Substitutions in a minibinder against an RNA polymerase sigma factor

The target, an RNA polymerase sigma factor from Eubacteriales (possibly one domain of it), has the sequence: MIRIVGQFLEDEKIIELYWVRDQRAITCSQQKYGAYCHKIAQNVLHNESDCEECMNDTWFRAWNSMPTERPGILQAFLGAITRNLSLDRYRKNHSKKRGEGEISYIYEEMQDCISGENMELHVENMELAEMINRFLAGMKTENRRIFVRRYWYFDSIAEIAKRFSISESKVKSSLMRSRESLRKCLAQEGIEV

The starting design, a 63-residue minibinder, has the sequence: MDKALREKFKKEVEKEGLGEKFERFFEIIVRHGGLNFQAFSEVFSDRELSRVYKAFIKFILEN

Co-folded model of the target and the binder:
Amino acid sequence: MIRIVGQFLEDEKIIELYWVRDQRAITCSQQKYGAYCHKIAQNVLHNESDCEECMNDTWFRAWNSMPTERPGILQAFLGAITRNLSLDRYRKNHSKKRGEGEISYIYEEMQDCISGENMELHVENMELAEMINRFLAGMKTENRRIFVRRYWYFDSIAEIAKRFSISESKVKSSLMRSRESLRKCLAQEGIEV
Amino acid sequence: MDKALREKFKKEVEKEGLGEKFERFFEIIVRHGGLNFQAFSEVFSDRELSRVYKAFIKFILEN
């Protein structure tokens, strides 16, 4: 069955519609990326009414920002807006909530959205990012915490060992195995860095 | 903090002409508790931050 999938405008043309203040920009964005953005909101809010409001706010925010913003990747730009709006609404609904793995939960839920076909078709760097997210999500929590402390925060081996009450040898082994696993994932995906 | 390791990566980023993006890159990924989707979207909607990210992965593999 032939559908209108091949009739979606290219992202550059959608961006041009925003530039010339043509409201078809919103319709085209919703048609092409609505399901993607809805999934992001749904993974955070779990409430359809809130999701629809976030979607409407997403289009409004993109409409107001695009003449001065120059997104490199339209899908990522719209997704970022949707996620920010969803998190703001979630935080408002759950005041005082923080630091309980909320970020980790949202991160894992959004991996499905990031790994969607639309993301894989658009940018080489998005493919790298999708692989990295899968790699991080697939790590055992202990190894992921060690890896993040080392490379996000630049903790020394001794500091990591002390933080997690393990030997420096165990920290070094964890990091070595994690780097090798990452290298294998990159090679398997054919991604060169 | 392992200041030597951080400075090593900072110098690599500066050699790419991306030094102005170094601090912004880490602000994004630390603010979101790692390389999550939101940090992801912010990084990959900026071509220079995307290049810093790629250099960061290469740096991790080598260090």
């Amino acid at each position: 069955m032939i559908r209108i999938v091949g009739q979606f405008l290219e992202d550059e043309k959608i961006i041009e519609l925003y530039w010339v203040r043509d409201q078809r920009a919103i319709t085209c964005s919703q048609q092409k990326y609505g399901a993607y953005c809805h999934k992001i909101a749904q993974n955070v809010l779990h409430n359809e009414s809130d999701c629809e409001e976030c979607m409407n706010d997403t289009w409004f925010r993109a409409w107001n920002s695009m003449p001065t913003e120059r997104p490199g990747i339209l899908q990522a730009f719209l997704g970022a807006i949707t996620r920010n709006l969803s998190l703001d609404r979630y935080r408002k609904n759950h005041s005082k909530k923080r630091g309980e793995g909320e970020i980790s939960y949202i991160y894992e839920e959004m991996q499905d959205c990031i790994s969607g076909e639309n993301m894989e078709l658009h940018v080489e760097n998005m493919e790298l990012a999708e692989m990295i997210n899968r790699f991080l999500a697939g790590m055992k929590t202990e190894n992921r915490r060690i890896f993040v402390r080392r490379y996000w925060y630049f903790d020394s081996i001794a500091e990591i060992a002390k933080r997690f009450s393990i030997s420096e040898s165990k920290v070094k082994s964890s990091l070595m195995r994690s780097r090798e696993s990452l290298r294998k994932c990159l090679a398997q995906e054919g991604i060169e860095v | 903090m392992d200041k030597a390791l951080r400075e090593k990566f900072k110098k690599e980023v500066e050699k790419e002409g991306l030094g102005e993006k170094f601090e912004r890159f880490f602000e994004i990924i630390v603010r979101h508790g790692g390389l999550n989707f939101q940090a992801f979207s912010e990084v990959f909607s900026d071509r220079e931050l995307s290049r810093v990210y790629k250099a960061f992965i290469k740096f991790i593999l080598e260090n």

The site is mostly helical. Target residues Y151, W152, Y153 and F154 form an aromatic patch, met by the binder's N-terminus and helices 1, 2 and 4. Binder helices 3 and 4 lie against the target helix bearing N125, L128, A129 and I132, and the end of helix 4 reaches target L182, R183 and L186. Every structure and binding outcome here is computed, and none is measured. Substitutions always refer to the binder, and each variant is built on and compared with the current lead, initially the starting design.

1. G34H replaces a loop glycine that only grazes target W152. Computed binding stays about level, and the substitution is dropped. The histidine also just brushes W152, while the pose shifts and binder L35 leaves that ring. The larger side chain apparently finds nothing useful to do.

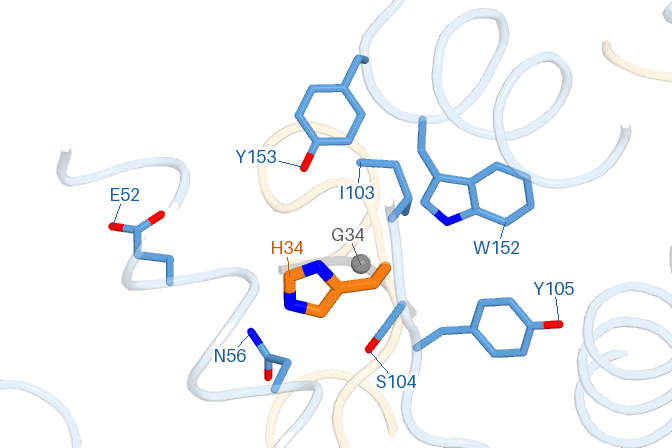
G34H, with target residues including W152 and Y153 in blue, the old residue in gray and the new in orange, and the old binder laid onto the new pose. Only one of the repeated predictions is pictured each time, with dashes for its possible hydrogen bonds; the description keeps to bonds found in a majority of the models.

2. S45T alters a loop serine in faint contact with target R70, P71 and G72. The variant is a better predicted binder and becomes the current lead. In a shifted pose, T45 packs against target R83 and E109. Binder F9 gains target F154, F26 gains W152, and R24 hydrogen-bonds to N43, while binder L35 and F40 lose contacts. Threonine's extra methyl may favor this seating, with much of the benefit plausibly arising elsewhere in the interface.

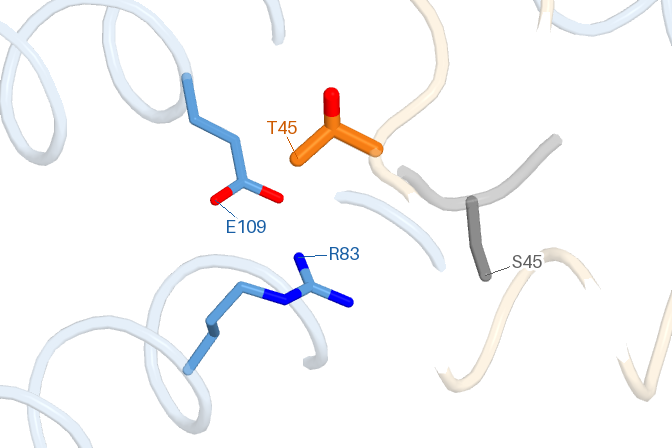
S45T with target R83 and E109, the old binder laid onto the new pose.

3. R6N shortens a helix 1 residue that rests on target F154. By the model, the variant is about as likely to bind, and it is not kept. Asparagine still lies against F154, suggesting that this contact needs neither arginine's length nor its charge.

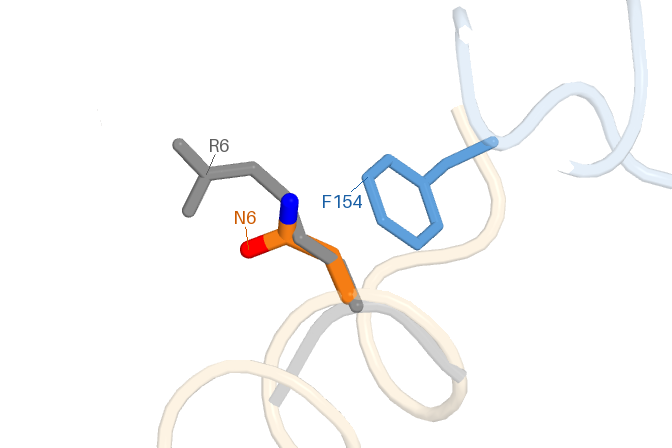
R6N beside target F154.

4. D2N neutralizes an aspartate that forms a salt bridge with target R150, packs on S156 and makes a backbone-to-backbone hydrogen bond with F154. Affinity is expected to change little, so D2 stays. Asparagine loses the salt bridge but keeps the other two contacts, and the binder's C-terminus gains backbone hydrogen bonds to target R150 and Y151. The charge pair seems dispensable, or else its loss is offset.

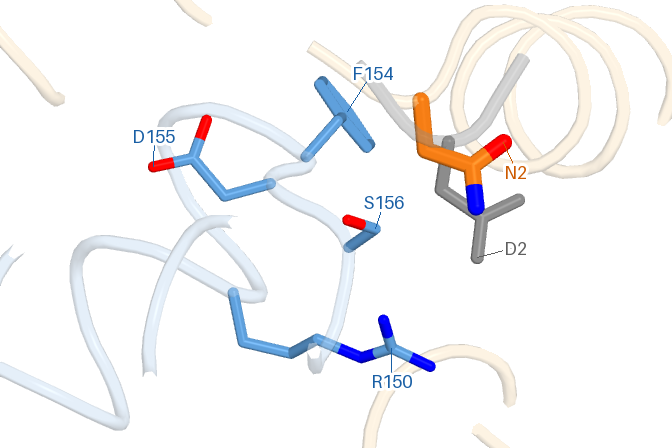
D2N with target R150, F154, D155 and S156.

5. L35Y+R47Y introduces two tyrosines. Loop residue L35 now lies on target A129 and I132, with a backbone hydrogen bond to N133, and R47 in helix 4 forms salt bridges with target E108, D112 and E117. The pair is about equal to the current lead by the score and is set aside. Y35 preserves the leucine's contacts, while Y47 trades the salt bridges for packing on target L121. Either both substitutions are tolerated or their effects cancel.

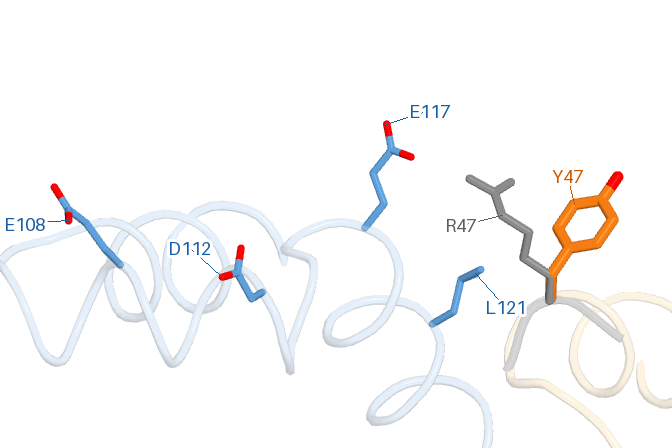
R47Y with target E108, D112, E117 and L121.

6. D2V+I29E replaces the aspartate bound to target R150, F154 and S156, along with a helix 2 isoleucine packed on W152. Computed binding goes down, and neither is retained. The pose moves, both new residues lack stable target contacts, and binder M1 loses target F154 and E159, although binder K3 gains a salt bridge to D155. Glutamate is probably ill suited to an aromatic face, but valine could also be responsible.

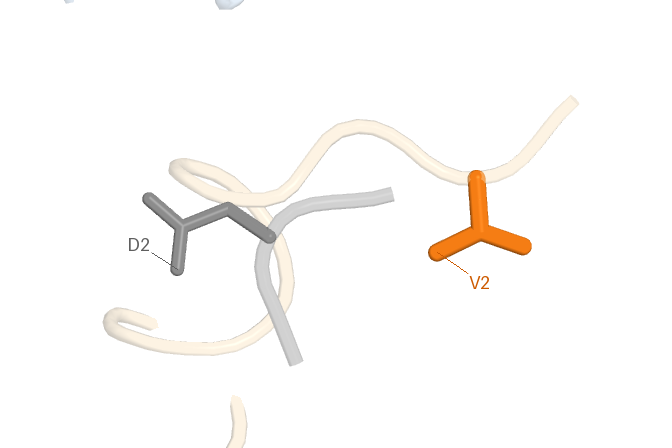
D2V, the old binder laid onto the new pose, with no target residue near enough to draw.

7. V43I+I60R changes a helix 3 valine that skims target N43 and a helix 4 isoleucine packed against target F147 and Y151. This is a far poorer predicted binder, and it is discarded. I43 makes no lasting contact. R60 still meets both rings and adds target W152, which binder F26 loses. Placing a charge among these aromatics may be costly, though V43I cannot be excluded as the cause.

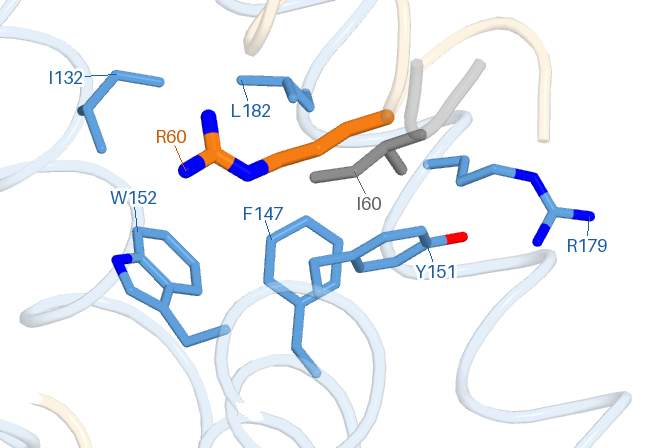
I60R among target residues including F147, Y151 and W152.

8. L5A+L49R replaces two leucines, one in helix 1 against target R150 and F154, the other in helix 4 against N125. The pair is expected to enhance affinity, and it joins S45T in the current lead. A5 only grazes the leucine's partners, and R49 lightly touches target H122 and N125. The gains appear nearby: binder D46 hydrogen-bonds to target N125, the I29 backbone hydrogen-bonds to W152, and V30 packs on that ring. These may explain the result, but this variant cannot divide the credit between its substitutions.

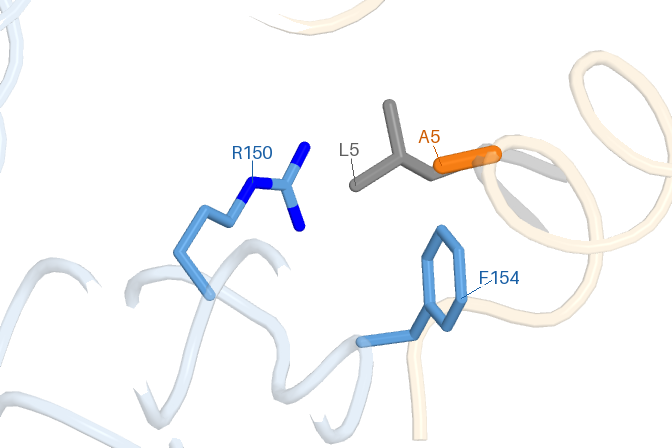
L5A with target R150 and F154.

9. R49L restores leucine in place of the arginine that brushes target H122 and N125, leaving A5 intact. The variant is inferior by the score, so R49 stays. Leucine packs on N125 again, but the hydrogen bonds from binder D46 to N125 and from I29 to W152 disappear. Arginine therefore contributes in this background, probably indirectly, by suiting the polar surroundings and supporting the binder's other contacts.

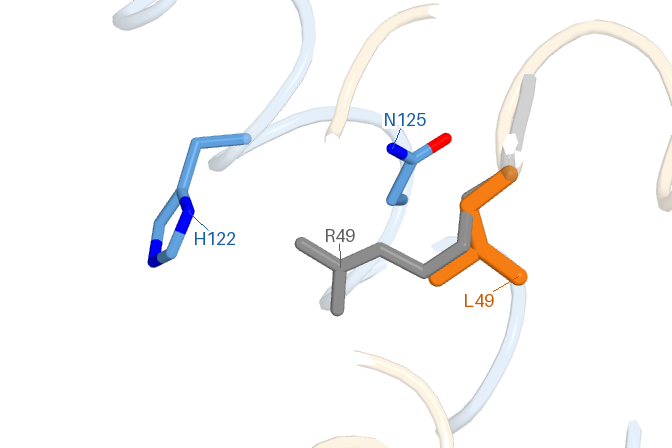
R49L with target H122 and N125.

10. F9L removes a helix 1 aromatic ring that lies against target F154. The model makes this variant much less likely to bind, and F9 is kept. Leucine still reaches F154, but the pose shifts, separating binder R6 from F154, F26 from W152 and R24 from N43. Hydrophobicity alone seems insufficient: the broad, flat ring may hold helices 1 and 2 in place on the patch.

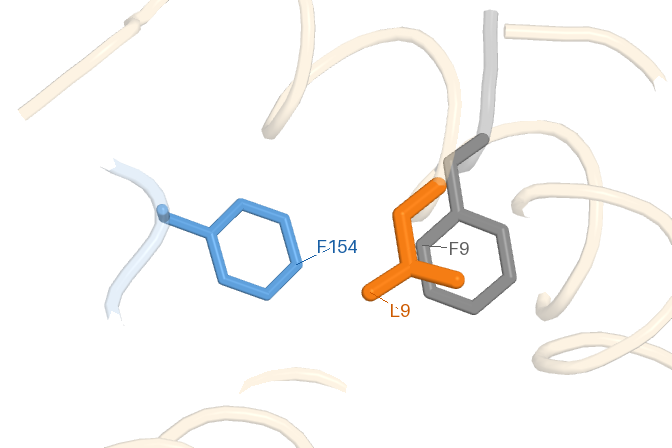
F9L beside target F154, the old binder laid onto the new pose.

11. V30T puts a hydroxyl in place of one methyl of a helix 2 valine packed on target W152 and Y153. Computed binding falls sharply, and the variant is rejected. Threonine holds no steady contact, and the displaced binder loses the same R6, F26 and R24 interactions as in variant 10. Since the two side chains are nearly alike in shape, the likely cause is the cost of burying a polar group against the rings.

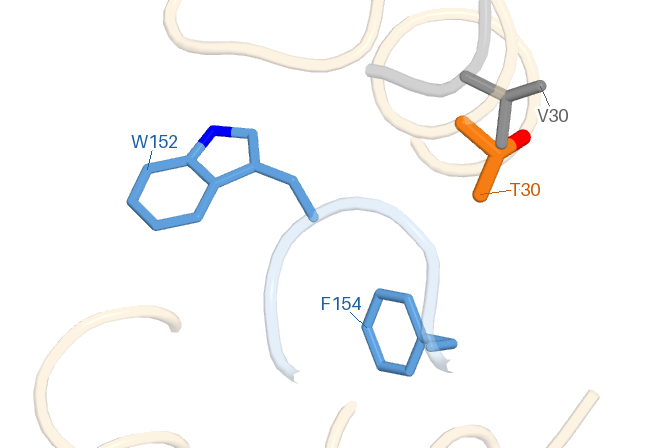
V30T with target W152 and F154, the old binder laid onto the new pose.

12. R6K+R49L exchanges the arginine on target F154 and the arginine lightly touching H122 and N125. The result is a poorer predicted binder, leaving the current lead in place. K6 keeps the F154 contact and L49 packs on N125. The hydrogen bonds lost in variant 9 vanish again, as does binder V30's packing on target W152. R49L alone could account for the decline.

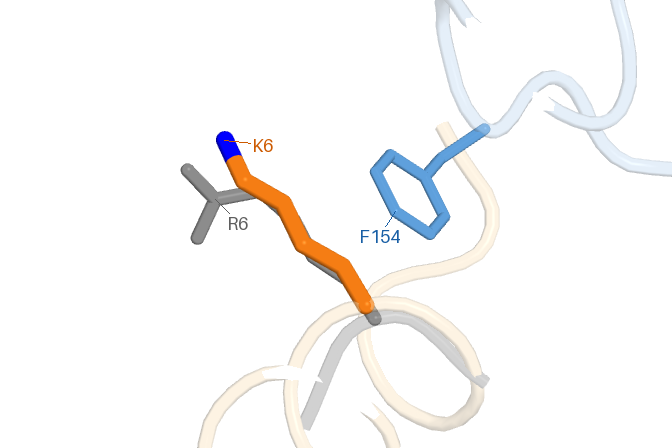
R6K beside target F154.

13. D2Y+G33W places large aromatics at the aspartate contacting target R150, F154 and S156 and at a loop glycine that skims L136 and W152. The pair is expected to reduce affinity greatly and is not adopted. The model cannot place this binder with confidence, so no new contacts can be assigned. Crowding at either position, or loss of glycine's backbone freedom, is a possible cause.

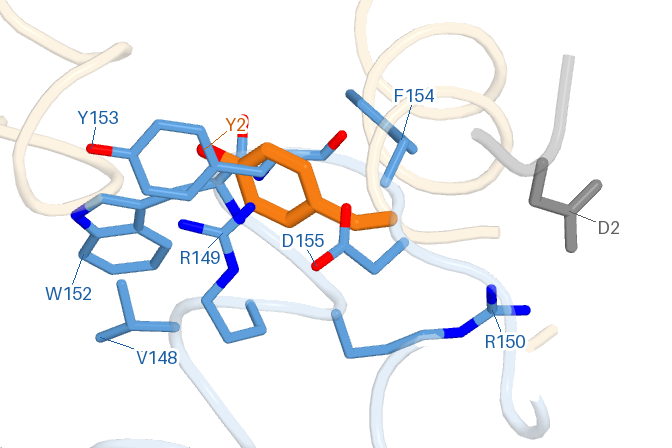
D2Y with target residues including R150, F154 and D155, the variant laid onto the earlier design's pose.

14. I29Y+F37A enlarges the isoleucine that packs on target W152 and hydrogen-bonds to it through the backbone. It also truncates a helix 3 phenylalanine that now rests on target H122, N125 and M126. By the score the variant is far inferior, and it is dropped. In an altered pose, Y29 lies on target F154 instead, A37 has no stable partner, and binder F26 leaves W152. Two separate packing sites are disturbed, and either could explain the loss.

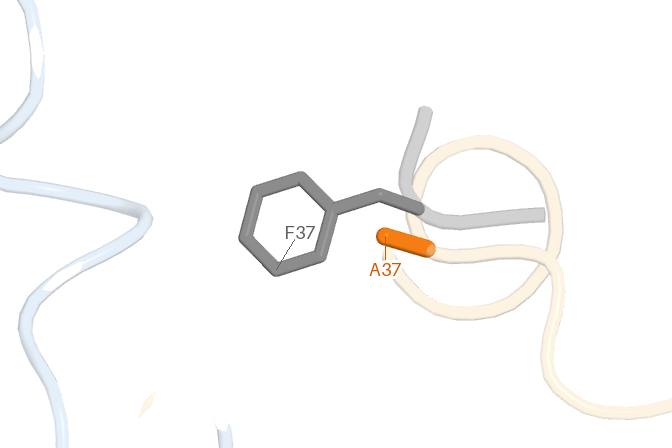
F37A, the old binder laid onto the new pose, with no target residue within drawing range.

15. R6K+V30T combines changes to the arginine on target F154 and the valine on W152 and Y153. The variant is less likely to bind, by the model, and is not carried forward. K6 only grazes F154 and T30 again lacks a steady contact. The shifted pose gains backbone hydrogen bonds from binder G33 to target Y153 and from L35 to W152, which may be why the decline is milder than with V30T alone.

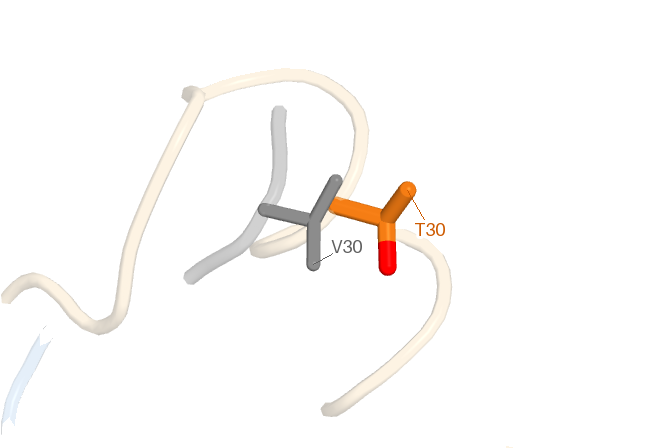
V30T, the old binder laid onto the new pose, with no target residue close enough to show.

16. V30T+D46P alters the same valine on target W152 and Y153, together with an aspartate at the start of helix 4 that hydrogen-bonds to target N118, H122 and N125. Computed binding drops steeply, and the current lead stands. The pose changes, T30 is disengaged, and P46 only brushes N125. V30T alone produces a similar fall, so the proline's share is unclear.

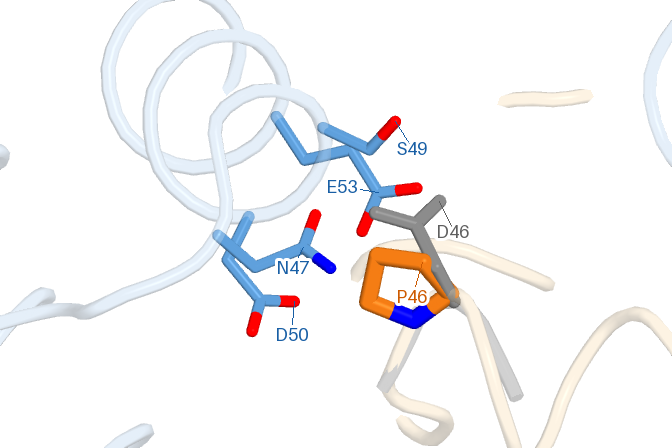
D46P with target N47, S49, D50 and E53, the old binder laid onto the new pose.

17. R6K alone replaces the arginine that lies on target F154. The variant is a comparable predicted binder, and R6 remains. Lysine maintains the contact, as asparagine does in variant 3. This tolerance points to R49L and V30T as the sources of the losses in variants 12 and 15.

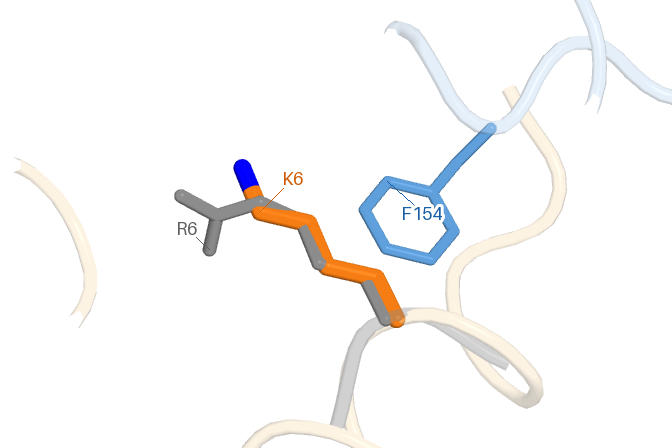
R6K with target F154.

18. D46P alone removes the aspartate that hydrogen-bonds to target N118, H122 and N125 and packs on H122. It is expected to reduce affinity and is not kept. Proline packs on target L121 and retains a backbone hydrogen bond to N125, but cannot make the side-chain bonds. Binder T45 also loses target R83 and E109, and F37 loses N125. The carboxylate probably secures this junction, and proline's rigidity may disturb the adjoining loop.

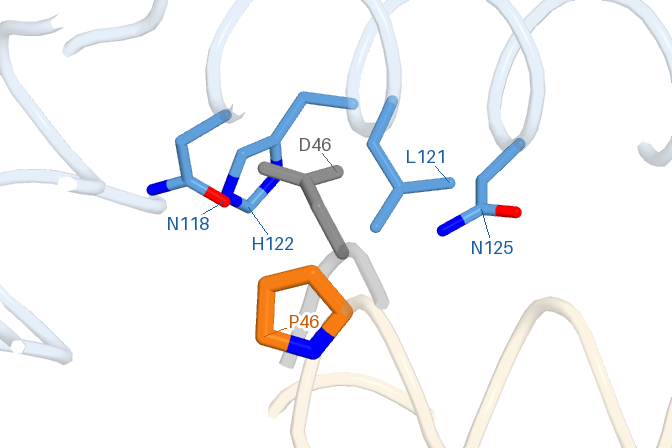
D46P with target N118, L121, H122 and N125.

The best design overall is variant 8, carrying L5A+S45T+L49R. It is a far better predicted binder than the starting design, with a confidently modeled interface and the sequence: MDKAAREKFKKEVEKEGLGEKFERFFEIIVRHGGLNFQAFSEVFTDRERSRVYKAFIKFILEN

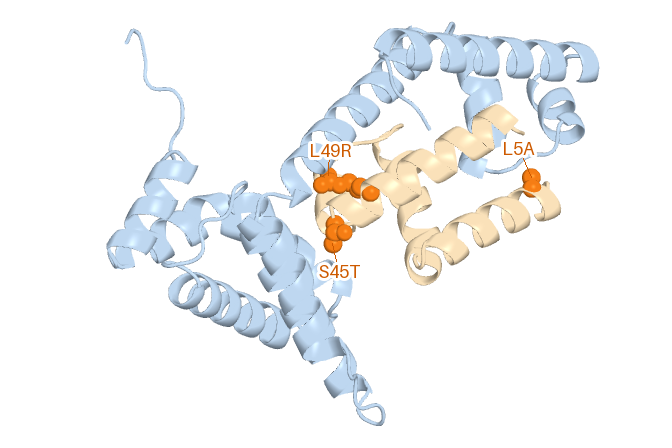
The whole final complex, with the target in pale blue, the binder in pale orange and the side chains that differ from the start as orange spheres.

Against the target's aromatic patch, the predictions favor well-fitted nonpolar side chains. The clearest cases are phenylalanine at binder position 9, on target F154, and valine at 30, on W152 and Y153, where even leucine and threonine respectively are poorly tolerated. Binder F26, I29, F56 and I60 complete this surface, F37 covers target H122, N125 and M126, and Y53, I57 and L61 pack along target L128, I132 and L182. Their individual contributions are not isolated.

Around the start of binder helix 4, the predictions favor polar residues: threonine at 45 against target R83 and E109, aspartate at 46 bonded to N118, H122 and N125, and arginine rather than leucine at 49. Position 6 accepts lysine or asparagine, and position 2 can give up its charge. The changes to avoid are a smaller side chain at 9, a hydroxyl at 30 and proline at 46. On the weaker evidence of paired substitutions, the model also disfavors charges at 29 and 60, tyrosine at 29, bulky rings at 2 and 33, and loss of the ring at 37.